# Interface substitutions in a nanobody against a DUF4920 protein

The target was a DUF4920 domain-containing protein from Bacteroidota.

Target sequence: MKKIFLMIFLFTICDLFSQNELYGEKLSSNKLTSINELNYLFTSLKDGEFNNTKFKAKVVDVCKMKGCWMNLDLNNNKQVMVRFKNYSFFVPKDIEGKEVIVEGKAFIDILTVDELKHYAFDAGKSKEEIDKIKEKKRIYSFEATGVVIP

Starting nanobody, numbered sequentially along the chain: EVQLVESGGGLVQPGGSLRLSCAASGFTIRFSYVSWVRQAPGKGLEWIGRISFFGSTKYNPSLKSLVTISRDNSKNTLYLQMNSLRAEDTATYYCAKPELPRSSSAGSVSGLDYWGQGTTVTVSS

Modelled complex:
Amino acid sequence: MKKIFLMIFLFTICDLFSQNELYGEKLSSNKLTSINELNYLFTSLKDGEFNNTKFKAKVVDVCKMKGCWMNLDLNNNKQVMVRFKNYSFFVPKDIEGKEVIVEGKAFIDILTVDELKHYAFDAGKSKEEIDKIKEKKRIYSFEATGVVIP
Amino acid sequence: EVQLVESGGGLVQPGGSLRLSCAASGFTIRFSYVSWVRQAPGKGLEWIGRISFFGSTKYNPSLKSLVTISRDNSKNTLYLQMNSLRAEDTATYYCAKPELPRSSSAGSVSGLDYWGQGTTVTVSS
Repeated sequence: MKKIFLMIFLFTICDLFSQNELYGEKLSSNKLTSINELNYLFTSLKDGEFNNTKFKAKVVDVCKMKGCWMNLDLNNNKQVMVRFKNYSFFVPKDIEGKEVIVEGKAFIDILTVDELKHYAFDAGKSKEEIDKIKEKKRIYSFEATGVVIP
Repeated sequence: EVQLVESGGGLVQPGGSLRLSCAASGFTIRFSYVSWVRQAPGKGLEWIGRISFFGSTKYNPSLKSLVTISRDNSKNTLYLQMNSLRAEDTATYYCAKPELPRSSSAGSVSGLDYWGQGTTVTVSS
């Protein structure tokens, strides 16, 4: 009884540890960039520049069509839009509110009104919310080579 | 690996129409920013236009009335339709994409990292 329970307990722990979901390429052993460091990085990036980084953040929105992009919370009403290298992988559509670890290239972009409306529509925003989008927007962008959902 | 292969060039009479193709591999064209660019003999590169992540288009204002960019996602292929062709439209036509999916790279060739070999269009009587 005791030894059987211990064996079952050990298998349960191994199962929990092995439940991480990897999308795309395996992440490096590099340290996570903190959200504060990442926000500073984005404010100092120039047009045409990028920075390689790995960070953990909460999913705010996911593309409801195919999981082909997601928005991650960077605190202080800041977000980053994550897209996937060559679209060789996608994320599940049902991960809003979960924390993810992403690795890839951080960069700055300027999205057109039409693009912003498309992202809002794919995120399931209301027609009223979409209709309020009137101006192009400077955004924090990220191209992920890999995503882990712990 | 990312590859872009242009086709459909050739000789066309002034006033004619032509559709060029850009076959993509190693990435999904539906989710990509891809541009058309041309180079006339003895001239520099001229950005024609691009299609965005969601399929919206942006054009060089000087060429907007002459060209239409479209795509067929099932064939992973980009198209350039050209109408009312003139002698000055004689050029080698390229499709090209940035490594990073930047909307703000529109109107410039300097942000394009992957290029095809080009297809030559000659407009002559």

All structures and outcomes described here are computed predictions, not experimental measurements.

## The CDR2 and CDR3 surfaces

The first variant carried the binder substitutions R50W and R102P, and according to the prediction it bound far worse than the starting design, which remained the baseline. Binder Arg102 had rested against target Phe107, whereas Arg50 had no persistent partner. The variant could not be placed reliably on the target. Proline may have distorted CDR3, but the tryptophan could also have been responsible.

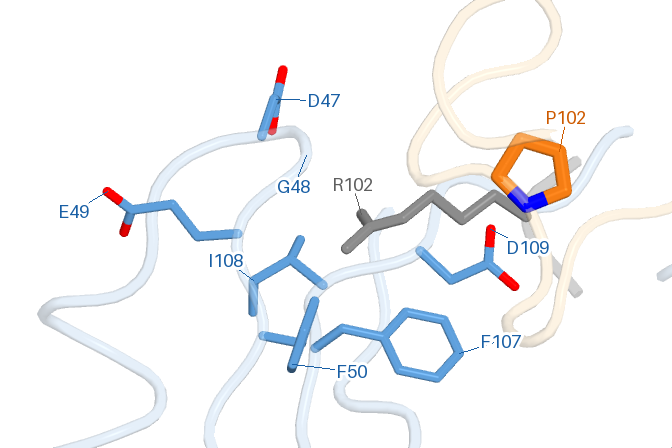
R102P is shown with the old side chain in gray, the new one in orange and target residues, including Phe107 and Asp109, in blue. Throughout, dashed lines are the polar contacts of just the one model drawn; the discussion ignores those that don't recur across predictions.

With S32A and F54Y in place, the binder was predicted to bind more tightly, and this variant became the baseline. Binder Phe54 had lain against His118 and Tyr119 on a target helix, and Tyr54 retained the His118 contact. Neither Ser32 nor Ala32 touched the target consistently. Binder Thr28 gained a main-chain hydrogen bond with target Asn86, while Tyr33 stopped packing against target Glu115, so the benefit may have been indirect.

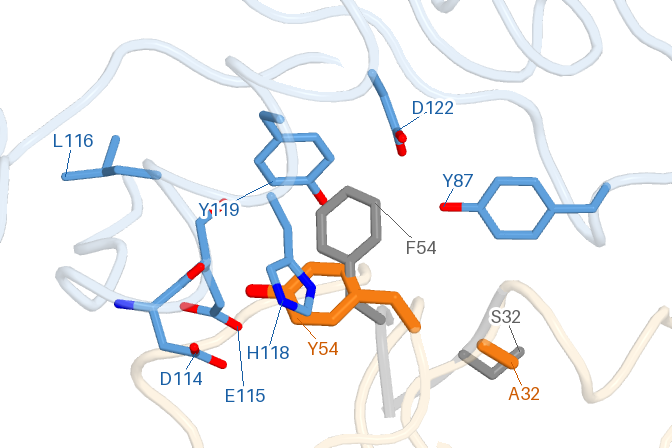
F54Y and S32A are shown with target Tyr87, His118 and Tyr119.

Taking on Y54L and E99G led to a large predicted loss of binding, and no dependable binding mode emerged. The substitutions removed the aromatic ring beside target His118 and the carboxylate that had formed a salt bridge with target Lys105. Either loss could have mattered.

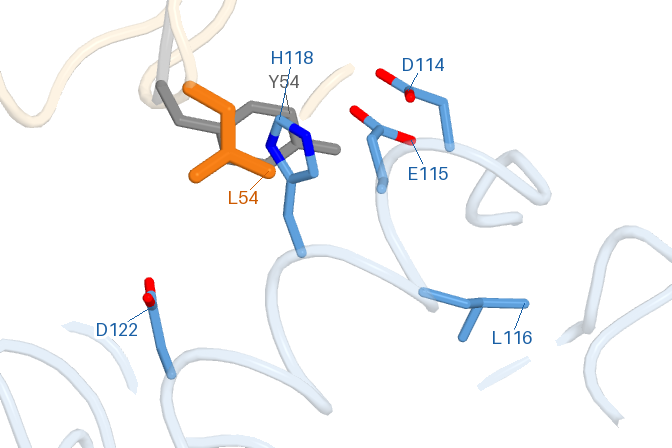
Y54L is overlaid on the baseline pose with target His118 and Asp122.

## The target's Asn86–Tyr87 loop and nearby contacts

Against the target, the variant with F27H and S52H was predicted to perform worse than the baseline. Binder His27 touched target Asn86, as phenylalanine had, and His52 packed and hydrogen-bonded with target Glu115, which serine had only grazed. However, binder Thr28 lost its backbone bond to target Asn86, and Phe53 lost contact with target Trp69. These losses may have outweighed the local gain.

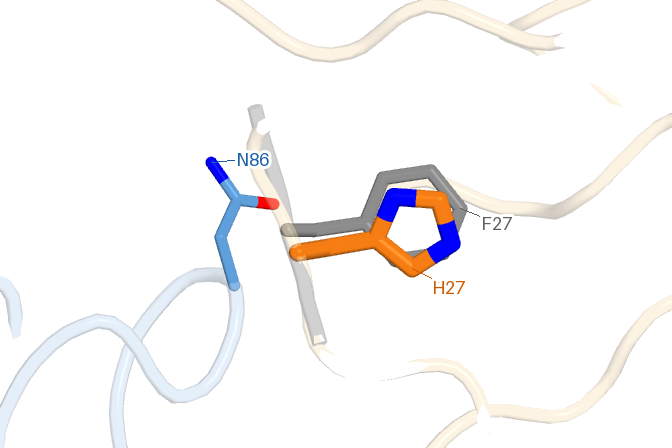
F27H is shown with target Asn86.

P101D was modeled alone and appeared to enhance binding, so it was carried forward. Binder Pro101 had packed against target Arg83, Phe107 and Glu143. Asp101 gave up that packing but kept the backbone hydrogen bond to Arg83, and it packed and hydrogen-bonded with target Tyr87. Binder Ala32 also reached that tyrosine, and Phe53 reached target Arg83. A hydrogen-bond acceptor probably suited this partly polar site better than a proline ring.

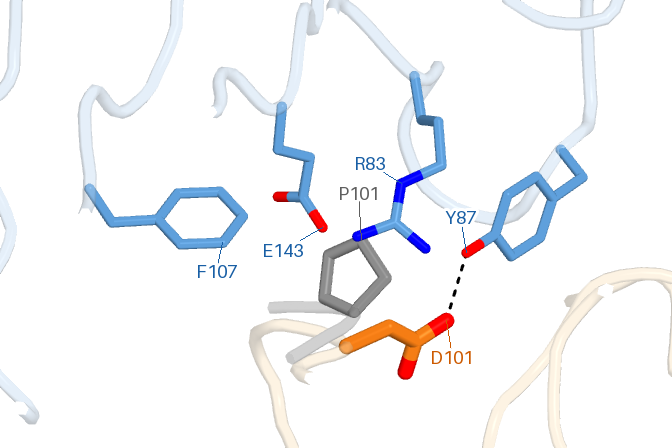
P101D is shown with target Arg83, Tyr87, Phe107 and Glu143.

## CDR3 along the target strands

According to the prediction, the variant with R102G and S103A bound far worse than the baseline. Binder Arg102 had stretched across target Gly48, Phe107 and Asp109 and bonded to the Glu49 backbone. Binder Ser103 had hydrogen-bonded with target Asp109, Ile110 and Glu115. Glycine and alanine made only glancing contacts, and CDR1 lost interactions with target Asn86 and Tyr87, suggesting that this CDR3 segment steadied the wider interface.

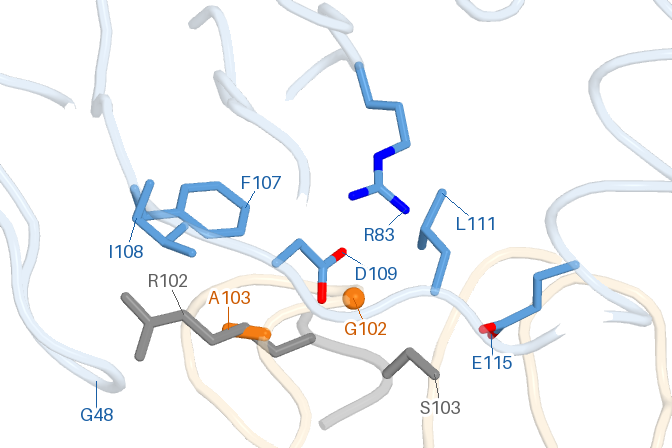
R102G and S103A are shown with target Phe107, Asp109 and Glu115.

Once E99D was introduced, predicted binding became far looser. Binder Glu99 had formed salt bridges with target Lys85 and Lys105, despite lying near the like charge of target Glu143. The variant found no well-defined position. Because aspartate keeps the charge but is one methylene shorter, reach probably mattered here.

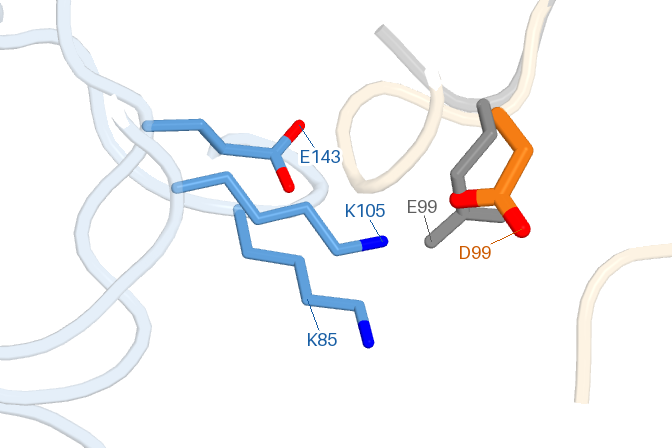
E99D is overlaid on the baseline pose with target Lys85, Lys105 and Glu143.

## CDR1 and the target lysines

The variant with T28N and R30E performed better than the baseline in the prediction and replaced it. Binder Arg30 had sat near the positive charge of target Lys66, whereas Glu30 formed a salt bridge with it. Binder Asn28 kept the main-chain bond to target Asn86 and packed against Tyr87, whose backbone the threonine had hydrogen-bonded. Binder Gly26 gained a backbone bond to target Asn86, while Phe31 lost one to target Tyr87. Turning repulsion into attraction was a plausible source of the gain, although R30E was not tested alone.

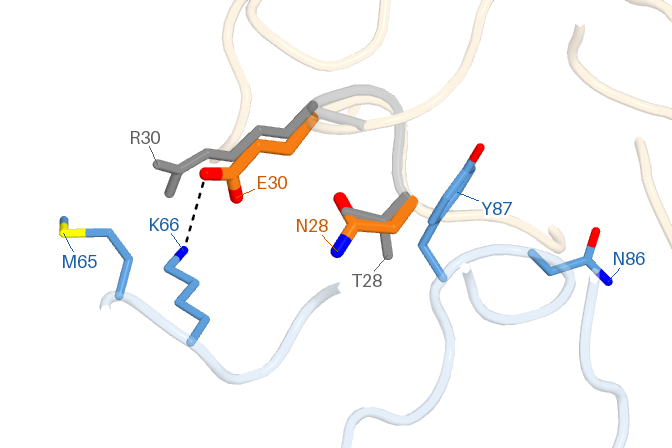
T28N and R30E are shown with target Lys66, Asn86 and Tyr87.

Against the target, the G26S and E99W variant was expected to perform far worse than the baseline. Binder Ser26 only brushed target Asn86, losing the bond made by glycine. Binder Trp99 leaned on target Phe50 and Lys105 but could form no salt bridges, and Arg102 lost its bond to target Glu49. The added aromatic packing apparently did not compensate.

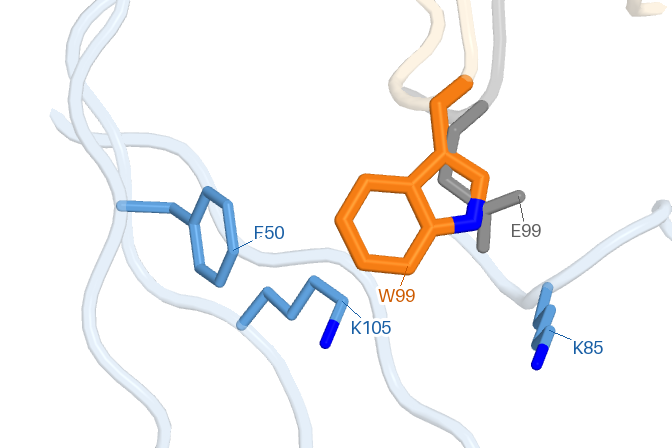
E99W is shown with target Phe50, Lys85 and Lys105.

## Nonpolar contacts and the site around binder Ser103

L100G and S103A were modeled together and appeared to impair binding severely. Binder Leu100 had packed against target Phe50, Phe107 and Glu143, while Ser103 had offered a hydroxyl to target Glu115 and the Ile110 backbone. The variant lacked both the nonpolar bulk and the hydroxyl, and its placement was too uncertain to interpret.

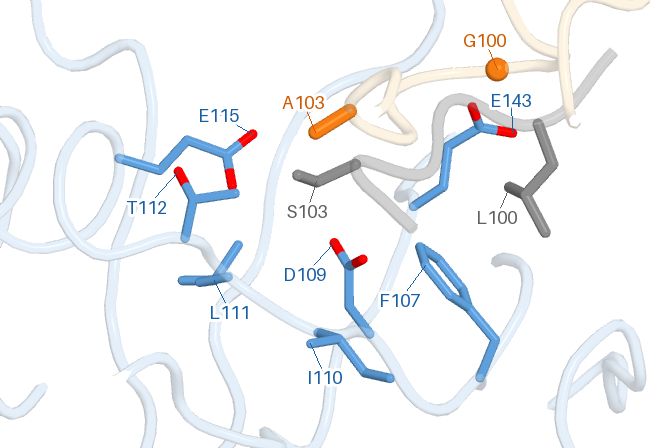
S103A and L100G are shown with target Phe107, Ile110 and Glu115.

According to the prediction, the variant with F31M and S103H bound far worse than the baseline. Binder Met31 kept phenylalanine's contacts with target Cys68 and Tyr87 and added Lys66, but lost Phe90. Binder His103 kept the backbone bond to target Asp109 and lay against Ile110 and Thr112, without serine's hydrogen bonds to Ile110 and Glu115. Neighboring CDR1 contacts also lapsed. Histidine may have been too bulky to stand in for the hydroxyl, though F31M could have contributed.

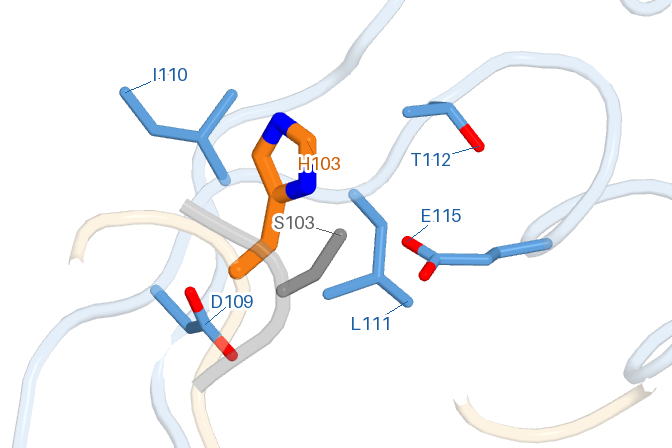
S103H is shown with target Asp109, Ile110, Thr112 and Glu115.

With Y54K and L100T in place, the binder was predicted to hold the target far more loosely. In this baseline, binder Tyr54 hydrogen-bonded with target Trp69 and Asp122 and packed along His118, Tyr119 and Asp122. No reliable complex was obtained for the variant. Lysine might complement the aspartate but lacks a ring, and threonine offers less nonpolar surface than leucine to target Phe50 and Phe107.

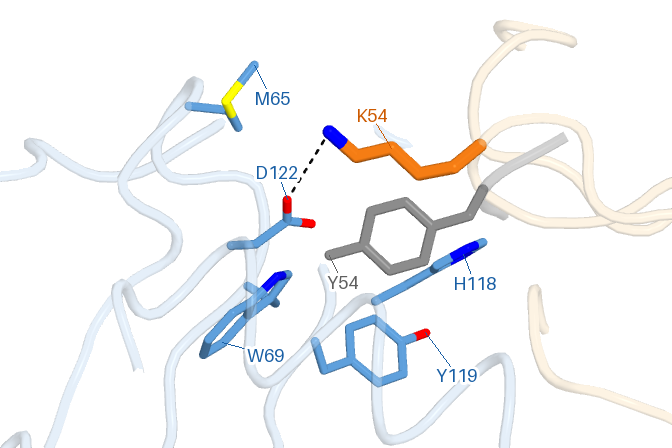
Y54K is shown with target Trp69, His118, Tyr119 and Asp122.

## Backbone and side-chain contacts across the CDRs

Taking on G26S and N28L resulted in a predicted loss of binding. Binder Leu28 preserved asparagine's contacts with target Asn86 and Tyr87, but Ser26 again lacked the backbone bond to Asn86. Binder Ala32 and Asp101 no longer packed against target Tyr87, although Phe31 regained a bond to it. Glycine at position 26 may allow a backbone shape that serine disfavors, but G26S was never isolated.

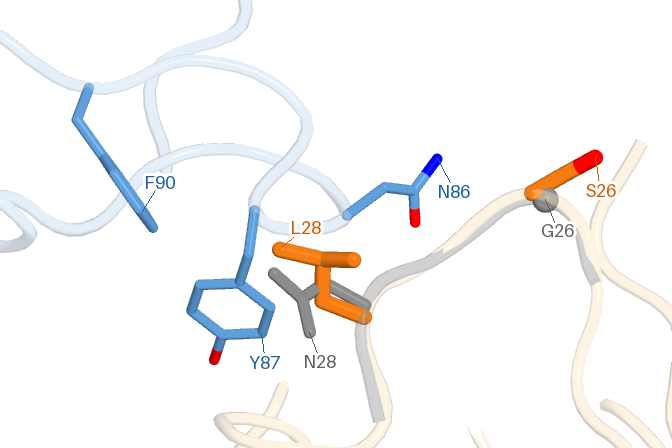
N28L and G26S are shown with target Asn86, Tyr87 and Phe90.

Against the target, the variant with E99A and S103L was computed to perform far worse than the baseline, and it had no trustworthy orientation. Alanine could not pair with target Lys85 and Lys105, and leucine could not reproduce serine's side-chain hydrogen bonds. Both changes removed likely polar anchors from CDR3.

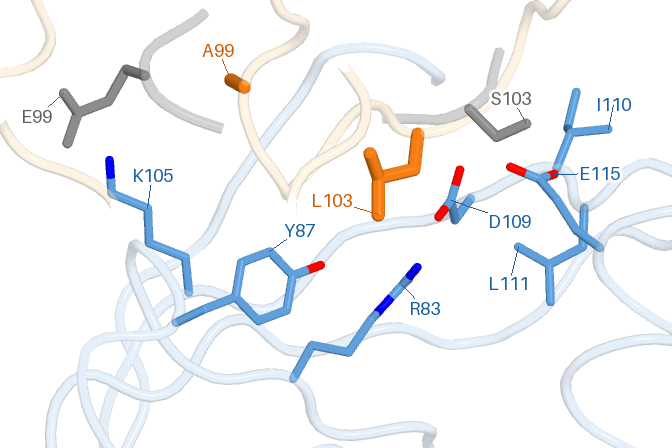
S103L and E99A are shown with target Lys105, Asp109, Ile110 and Glu115.

When modeled together, A32M and R102K appeared to impair binding greatly. Binder Met32 touched target Asn86 as well as Tyr87. Binder Lys102 stayed against target Phe107 and Asp109 but lost arginine's contact with Gly48 and its bonds to the Glu49 and Ile108 backbones. Binder Gly26 and Asp101 also lost hydrogen bonds. New salt bridges, from binder Arg50 to target Glu115 and from binder Asp101 to target Arg83, did not offset the changes. Arginine's branched set of hydrogen-bond donors may have mattered beyond its charge, although the larger methionine could also have shifted the interface.

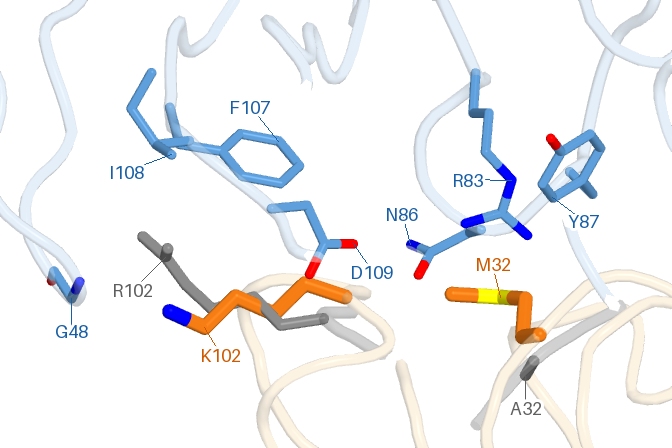
R102K and A32M are shown with target Asn86, Tyr87, Phe107 and Asp109.

According to the prediction, the variant with Y54R and R102G bound far worse than the baseline. It lacked both the tyrosine that fitted against the target helix and the arginine that spanned target Gly48, Phe107 and Asp109. Its position on the target was unresolved, and the two effects could not be separated.

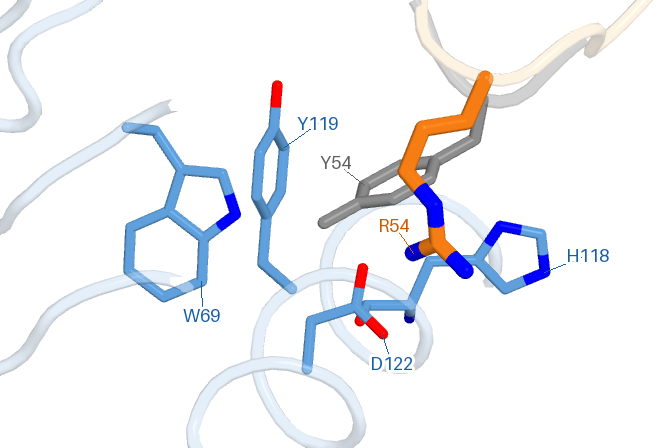
Y54R is overlaid on the baseline pose with target Trp69, His118, Tyr119 and Asp122.

## The whole interface

The best design carried T28N, R30E, S32A, F54Y and P101D. It was predicted to bind far better than the starting nanobody, with a confidently modeled interface.

Final sequence: EVQLVESGGGLVQPGGSLRLSCAASGFNIEFAYVSWVRQAPGKGLEWIGRISFYGSTKYNPSLKSLVTISRDNSKNTLYLQMNSLRAEDTATYYCAKPELDRSSSAGSVSGLDYWGQGTTVTVSS

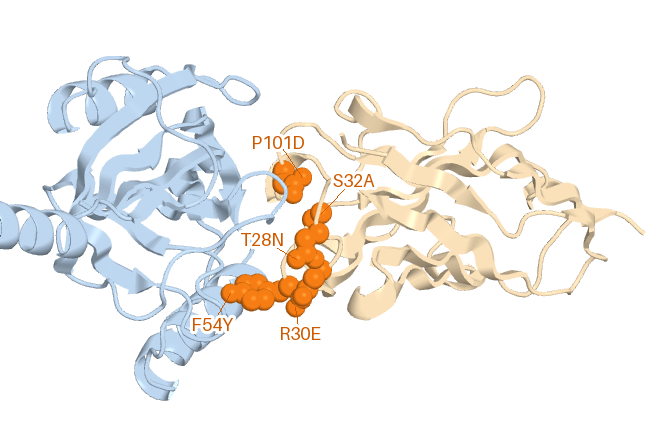
The final complex is shown with the target in pale blue, the binder in pale orange and the side chains that differ from the start as orange spheres.

The predictions favored a CDR3 with a long acidic side chain at 99 for target Lys85 and Lys105, leucine at 100 for target Phe50 and Phe107, and aspartate at 101 for target Tyr87. They also favored arginine at 102 and serine at 103, both bonded to the target backbone. In CDR2, the preferred design set aromatic residues at 53 and 54 against target Trp69 and the helix bearing Tyr119. In CDR1, it combined Gly26 and the backbone of residue 28 at target Asn86, an acidic residue at 30 opposite target Lys66, and Phe31 and a small Ala32 against target Tyr87.

The predictions argued against shortening or neutralizing binder Glu99, trimming Leu100, replacing Arg102 or Ser103, removing the ring at 54, or keeping a positive charge at 30. Only positions 99 and 101 were varied alone, so the other preferences remain inferences from paired substitutions and modeled contacts.